# Side-chain swaps in a nanobody against Rof

The target was the transcriptional antiterminator Rof from a Flavobacteriales bacterium.

Target sequence: MSDYDPIDCSLYDRYEAAATLRQLVELRLTDGTLRTGRIRDLQVRDKVEWMVLDQTPDIRLDMISEMRILM

Starting nanobody, numbered sequentially rather than by an antibody scheme: QVQLQESGGGLVQAGGSLRLSCTASGRTFGIDAMGWFRQAPGKEREFVATVSKSGGYTDYADSVKGRFTISRDNAKNTVYLQMNSLKPEDTAVYYCAASNIVTPDYRTNYAYWGQGTQVTVSS

Computed backbone of the complex, before any changes:
């Protein structure tokens, strides 16, 4: 828990807008891994911020380096 | 894809104002950030301003803070740059840019570019 640093509010708001629009995205993670999925929700669980997607496991918001909007 | 068309450039006296517009067409649903860059003769293109899709985040180059205001009308797929208190140093070709990539750095990763509009500020 103490190793999580919340992302900037303005970046959170951009992710939240994409979740509201149910957009299909390609995420580049900080380790270079690519994940594709349709955003369903943002959740805070145990003080960690998560992106919930249809086609991929939940992803911590602080592990996302880029989000490409596909649809 | 996405086409961007700028308008509103021209010649203006120092201290004057101009308003630039840029309209996006094509597959615009994936656009997140829109912004403005400029390039003066003999210089590299530089960031001017950006605005998020929601309009809730804006950022400006230090050289234009307090003088330029970026805004956006998503119903018209249009971004605006209100330029006040113009200086000869603001003379440049101004480019509209758009991105379908969300990153922590709002000044980079612009995939779509307009052809540019000339702004000339005379003494």
């Amino acid at each position: 828990m103490s190793d999580y640093d919340p992302i900037d509010c303005s970046l959170y708001d951009r992710y939240e807008a994409a979740a509201t629009l149910r957009q299909l995205v390609e995420l580049r993670l900080t380790d270079g891994t690519l994940r594709t999925g349709r955003i369903r929700d943002l959740q805070v669980r145990d003080k960690v911020e998560w992106m919930v997607l249809d086609q991929t496991p939940d992803i911590r918001l602080d592990m996302i380096s880029e989000m490409r909007i596909l649809m | 894809q996405v086409q961007l068309q700028e308008s509103g450039g021209g010649l203006v006296q120092a201290g004057g104002s101009l308003r630039l517009s840029c309209t996006a067409s094509g597959r615009t649903f994936g656009i997140d950030a829109m912004g403005w860059f400029r390039q003066a003769p003999g210089k590299e293109r530089e960031f001017v301003a950006t605005v998020s899709k929601s309009g809730g985040y804006t950022d400006y180059a230090d050289s234009v803070k307090g003088r330029f205001t970026i805004s956006r009308d998503n119903a018209k797929n249009t971004v605006y740059l209100q330029m006040n208190s113009l200086k000869p140093e603001d003379t440049a070709v101004y480019y509209c840019a758009a991105s379908n990539i969300v990153t922590p750095d709002y000044r980079t990763n612009y995939a779509y570019w307009g052809q540019g509009t000339q702004v000339t500020v005379s003494s």

All structures and binding outcomes below were computed, and none was measured.

## Trial 1: D32E/N100Y/Y106F

Following D32E/N100Y/Y106F, the nanobody was predicted to bind Rof far less tightly than the starting design, which remained the working design. Originally, D32 in CDR1 formed a salt bridge with Rof R14. In CDR3, N100 made a backbone hydrogen bond with Rof I69, while Y106 hydrogen-bonded to Rof S10 and R14. The variant had no reliable pose. A longer acid, an added ring or a lost hydroxyl could each have been responsible.

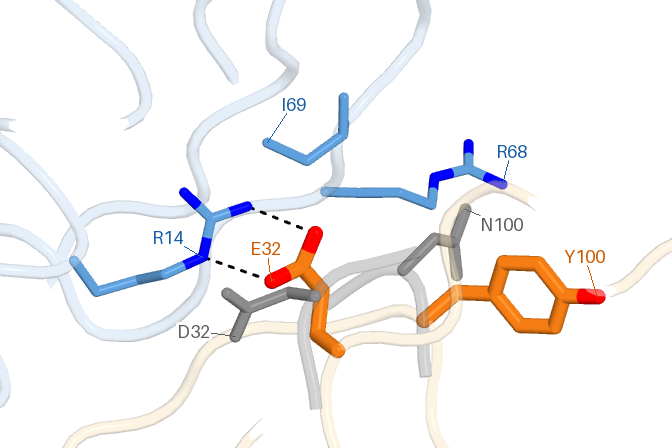
N100Y and D32E near Rof R14, R68 and I69, with old side chains gray, new ones orange and target residues blue. Dashes in these pictures mark polar contacts in a single prediction; only those that persist from model to model count as bonds in the text.

## Trial 2: F29Y/V102Y/P104Y

For predicted binding, F29Y/V102Y/P104Y was highly detrimental. F29 in CDR1 had rested on Rof L70 and M71, and P104 in CDR3 had only grazed Rof L11 and S65. V102 had nestled against Rof R14, Y15 and M67, pairing its backbone with that of M67. The variant could not be placed with confidence. Tyrosine may have been too large for the valine's site, though that swap was not tested alone.

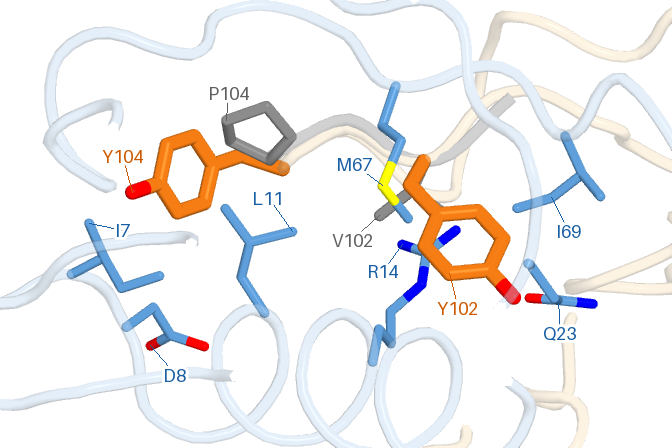
V102Y and P104Y with surrounding Rof residues, including L11, R14 and M67.

## Trial 3: N100D

The N100D variant was predicted to bind less strongly than the working design. N100 had paired its backbone with I69 on a Rof strand, whereas the aspartate variant had no dependable pose. Aspartate keeps asparagine's shape but adds a negative charge and cannot donate a side-chain hydrogen bond, which suggested that the neutral amide suited this spot better.

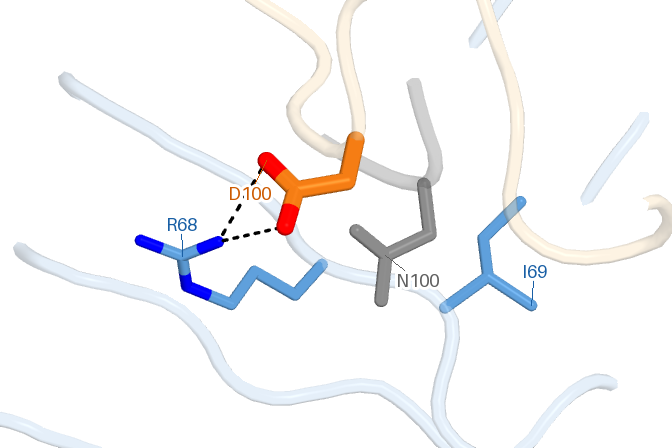
N100D beside Rof R68 and I69.

## Trial 4: F29L

With F29L, the nanobody was expected to bind about as tightly as the working design, and the swap was not kept. The phenylalanine's packing on Rof L70 and M71 gave way to a hydrogen bond with Rof Q23 involving the backbone. The aromatic ring therefore appeared dispensable.

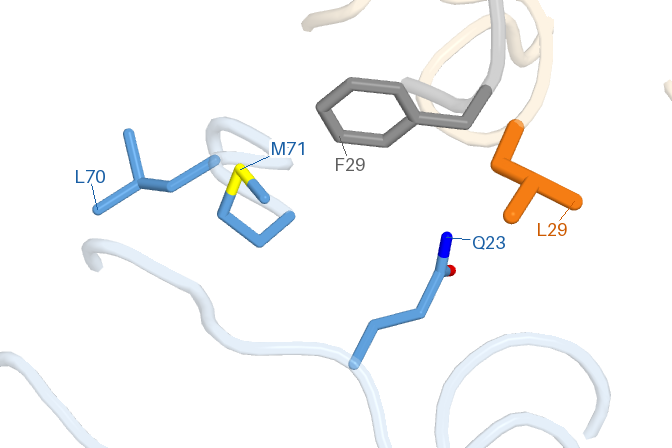
F29L among Rof Q23, L70 and M71.

## Trial 5: Y57F/N100R/Y106E

In terms of modelled binding, Y57F/N100R/Y106E was very harmful. Y57 in CDR2 had leaned on Rof S10, Y106 had hydrogen-bonded to Rof S10 and R14, and N100 had paired with Rof I69. No convincing pose emerged. Arginine at position 100 might have been repelled by nearby Rof R68, but the swaps could not be judged separately.

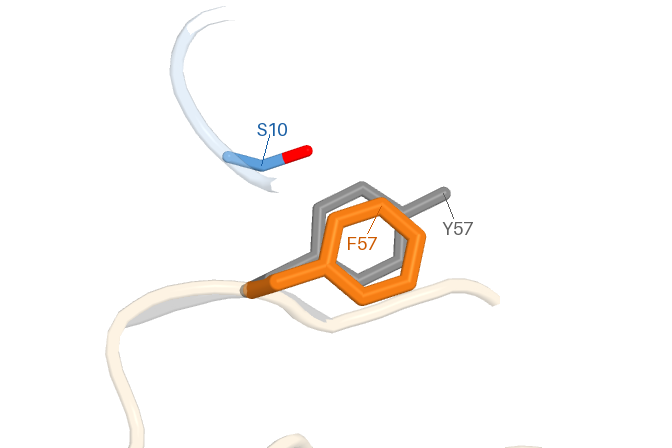
Y57F near Rof S10, with the variant laid onto the earlier design's pose.

## Trial 6: N100Y/I101W/P104M

The N100Y/I101W/P104M variant seemed, by prediction, to bind far less strongly than the working design. N100 and I101 had lain along the Rof strand, with I101 against E66 and R68, while the binder's P104 made little contact. The variant's position on Rof was left uncertain. Adjacent large rings may have crowded the backbone pairing.

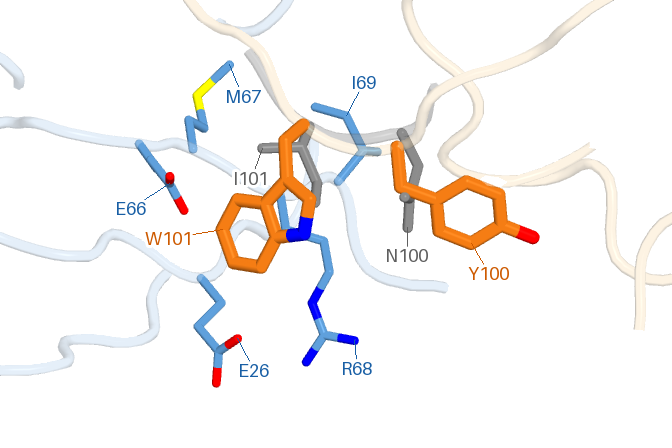
I101W and N100Y near Rof E26, E66, M67, R68 and I69.

## Trial 7: G30I

Following G30I, the nanobody was predicted to bind much more tightly, and this variant became the working design. G30 in CDR1 had scarcely reached Rof I69, whereas isoleucine packed against it. The binder's R27 also gained a hydrogen bond to the backbone of Rof L70.

Because the swap was made alone, the gain belonged to it. Isoleucine probably covered a hydrophobic patch that glycine had left bare, and its branched side chain may also have steadied the loop.

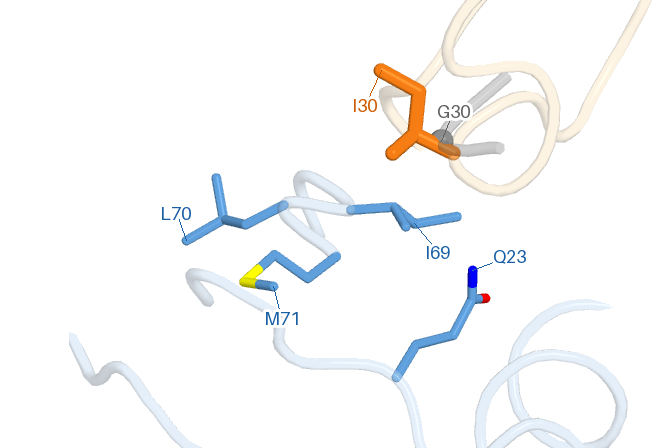
G30I among Rof Q23, I69, L70 and M71.

## Trial 8: Y57T/T103S/P104R

As far as predicted binding went, Y57T/T103S/P104R was beneficial, and all three swaps joined the working design. In CDR3, R104 packed on Rof L11 and hydrogen-bonded to the backbone of Rof I64, where proline had made only glancing contact. S103 preserved the threonine's backbone hydrogen bond to Rof R14 and its packing on Rof E66. T57 touched Rof S10 more lightly than tyrosine had.

Arginine's long hydrocarbon stem and polar tip offered a plausible explanation, although no variant isolated its contribution.

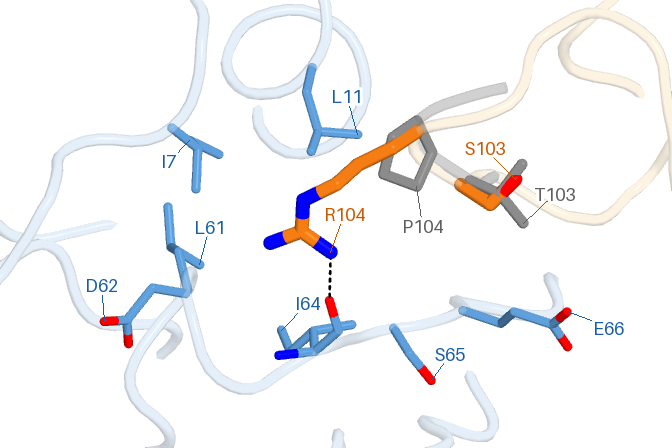
T103S and P104R with nearby Rof residues, including L11, I64, S65 and E66.

## Trial 9: F29V/D32A/S103W

The F29V/D32A/S103W variant was computed to bind far less strongly than the working design. By now F29 contacted Rof Q23 and M71, D32 still formed its salt bridge with Rof R14, and S103 sat against Rof E66. The variant yielded no trustworthy pose. Since position 29 had tolerated leucine, the lost charge at 32 and the bulk at 103 were the likelier causes.

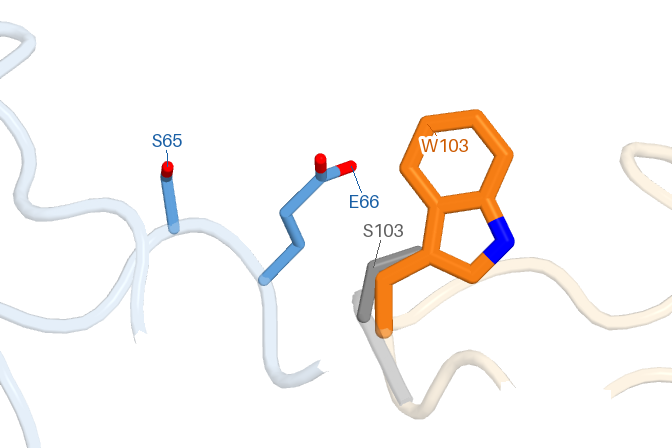
S103W beside Rof S65 and E66.

## Trial 10: I30G/K53R/S103T

After I30G/K53R/S103T, predicted binding was much weaker than for the working design. Glycine gave up the packing on Rof I69, and the binder's R27 lost its bond to Rof L70. Packing by the binder's S52 on Rof R14 and by its I101 on Rof E66 also disappeared. In CDR2, R53 reached Rof L21 where lysine had had no stable contact, and T103 matched the serine's contacts. Given trial 7, removing I30 probably explained much of the loss.

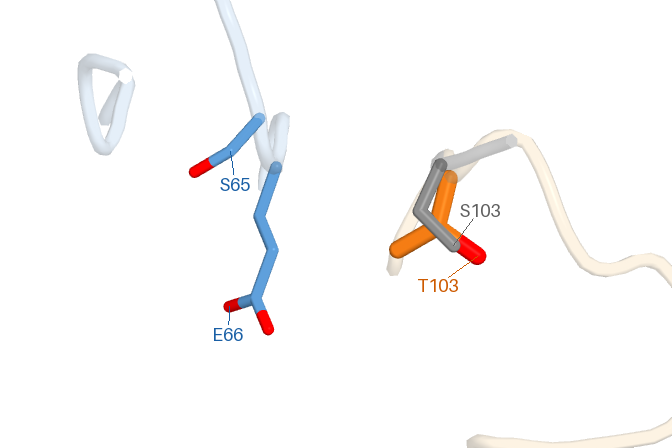
S103T beside Rof S65 and E66.

## Trial 11: A33L/Y106T/N109D

For modelled binding, A33L/Y106T/N109D was favorable, and the variant became the working design. L33 in CDR1 packed on Rof R14, which alanine had only brushed. T106 gave up the tyrosine's hydrogen bond to Rof S10 and most of its contact with R14. Meanwhile, the binder's T57 gained a hydrogen bond to the S10 backbone and packed on R14. In CDR3, D109 traded a hydrogen bond with Rof E66 for an unfavorable approach of like charges.

New packing around the arginine may have outweighed these costs, but the result did not show that each swap helped.

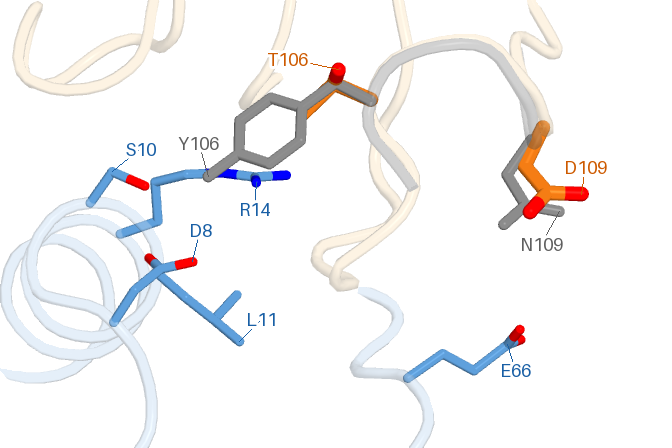
Y106T and N109D near Rof D8, S10, L11, R14 and E66.

## Trial 12: D32Y/I101G/S103N

It appeared from the prediction that D32Y/I101G/S103N bound far less strongly than the working design. D32 had both packed and formed a salt bridge with Rof R14, I101 had covered Rof E66 and R68, and S103 had contacted Rof R14 and E66. No pose could be assigned with confidence. Losing both the acid and the isoleucine side chain may have weakened the hold on helix and strand at once.

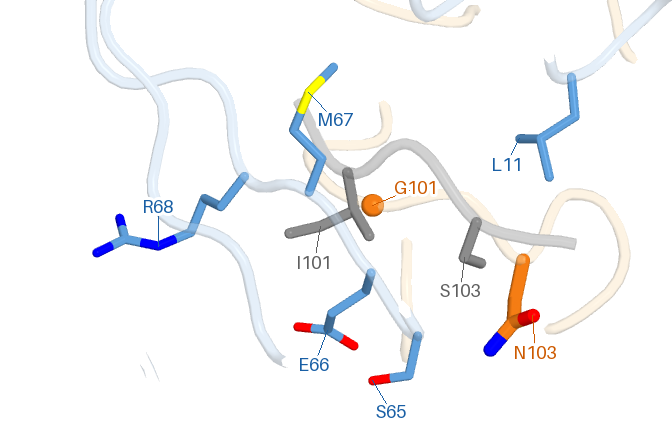
I101G and S103N near Rof L11, S65, E66, M67 and R68, with the variant laid onto the earlier design's pose.

## Trial 13: I30L/S52E/N100F

Following I30L/S52E/N100F, the nanobody was expected to bind far less tightly than the working design. L30 still packed on Rof I69, and E52 in CDR2 kept the serine's contact with Rof R14 while adding a hydrogen bond to Rof S10. F100 retained the backbone pairing and packed on Rof R68, but lost the asparagine's side-chain bond to the I69 backbone.

Elsewhere, the binder's R27 and T57 lost their hydrogen bonds to Rof L70 and S10, and its L33 came away from Rof R14. The new contacts seemed to come at the expense of the wider fit.

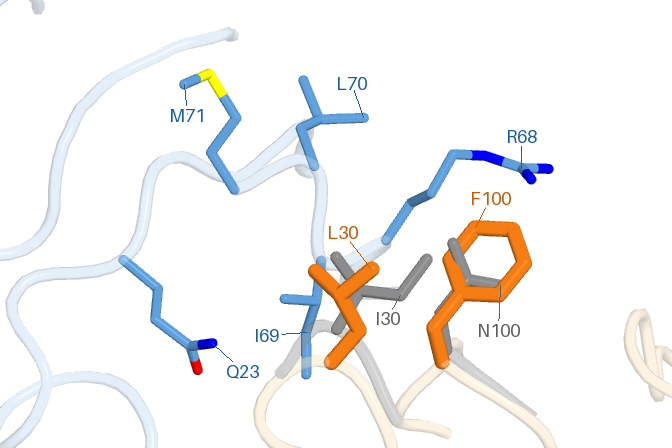
N100F and I30L among Rof Q23, R68, I69, L70 and M71.

## Trial 14: F29N

As far as computed binding went, F29N was neutral, and the working design kept its phenylalanine. Asparagine preserved the backbone hydrogen bond with Rof Q23 but no longer packed on Rof M71. The binder's I30 picked up that contact, which may have compensated.

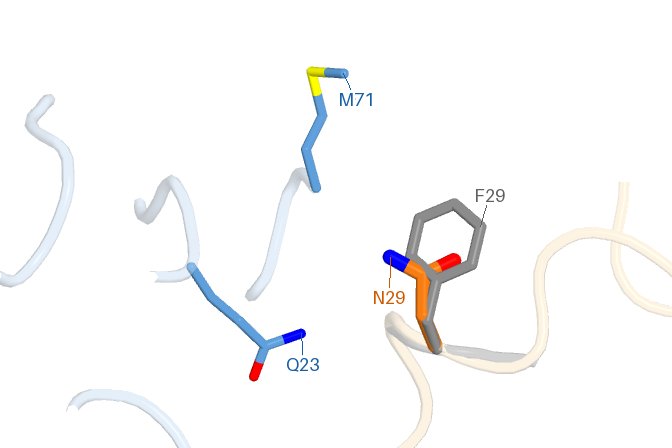
F29N near Rof Q23 and M71.

## Trial 15: F29S

The F29S variant was predicted to bind about as strongly as the working design and was not carried forward. Again the backbone bond with Rof Q23 survived, and the binder's I30 took over the packing on Rof M71. The binder's S54 also came to rest on Rof D13. Together with leucine and asparagine, serine suggested that side-chain identity mattered little here.

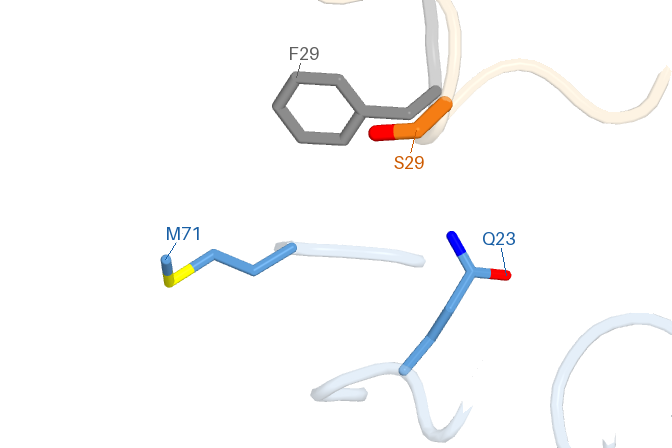
F29S near Rof Q23 and M71.

## Trial 16: D32L/V102F/S103T

With D32L/V102F/S103T, modelled binding fell far below that of the working design. D32 had paired with the charge of Rof R14, V102 had fitted among Rof R14, Y15 and M67, and S103 had contacted Rof R14 and E66. The variant had no credible pose. Threonine had made the same contacts at 103 in earlier designs, so suspicion fell on the lost salt bridge and the ring at 102.

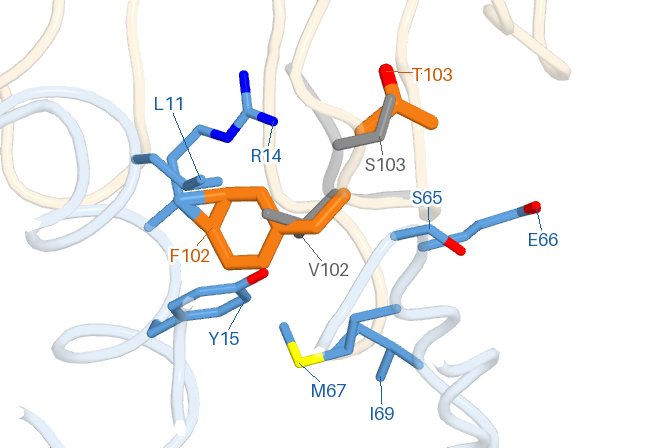
V102F and S103T with surrounding Rof residues, including R14, Y15, E66 and M67.

## Trial 17: I30Y

For predicted binding, I30Y was detrimental, and the working design kept isoleucine. Tyrosine packed on Rof L70 as well as I69. The binder's F29 gained packing on Rof Q23, and its I101 gained a backbone hydrogen bond with Rof R14. However, the binder's R27 lost its bond to the L70 backbone, as it had in the variants with glycine or leucine at 30. Isoleucine's particular shape may have supported that bond, so touching more of the target was not enough.

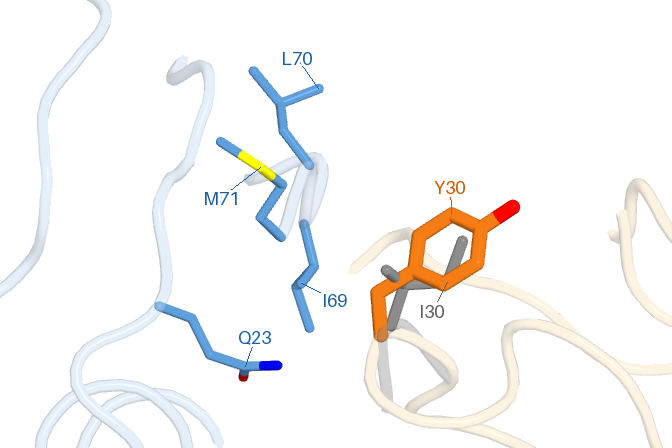
I30Y among Rof Q23, I69, L70 and M71.

## What the predictions favor against Rof

The best design came from trial 11 and carried G30I/A33L/Y57T/T103S/P104R/Y106T/N109D. It had a confidently modelled interface and was predicted to bind far more tightly than the starting nanobody.

Final sequence: QVQLQESGGGLVQAGGSLRLSCTASGRTFIIDLMGWFRQAPGKEREFVATVSKSGGTTDYADSVKGRFTISRDNAKNTVYLQMNSLKPEDTAVYYCAASNIVSRDTRTDYAYWGQGTQVTVSS

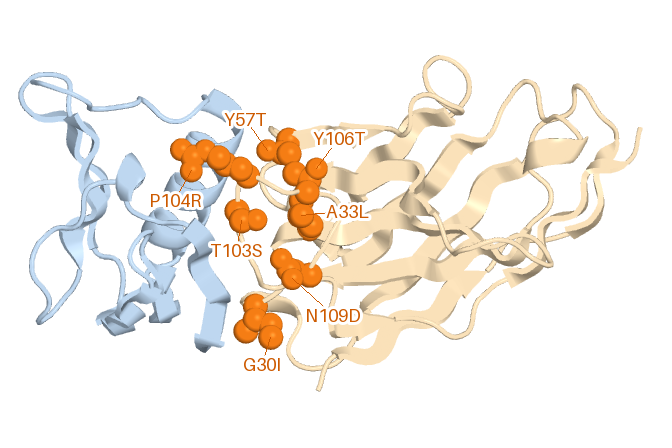
The final complex, with Rof pale blue, the nanobody pale orange and side chains that differ from the start as orange spheres.

Along the Rof strand from E66 to M71, the predictions favor backbone pairing supported by moderately sized side chains. On the binder, that means a neutral amide at 100 beside Rof I69, isoleucine at 101 over Rof E66 and R68, and a compact valine at 102 against Rof R14, Y15 and M67. The clearest preference is for isoleucine at 30, which packs on Rof I69 and accompanies the bond from the binder's R27 to Rof L70. Binder position 29 is permissive.

On the Rof helix, the predictions favor surrounding R14 with the binder's acidic D32 and packing from its L33, S52 and T57. A small hydroxyl side chain fits at binder position 103, and the long R104 reaches Rof L11. These preferences rest on contacts and combined swaps, so they are less certain. The binder's D109, close to the like charge of Rof E66, may be merely tolerated.

The predictions argue against glycine or tyrosine at binder position 30 and aspartate at 100. More tentatively, they discourage replacing the binder's D32 or putting aromatic rings at its positions 100 to 103, since every combination that did so was modelled to bind far more weakly.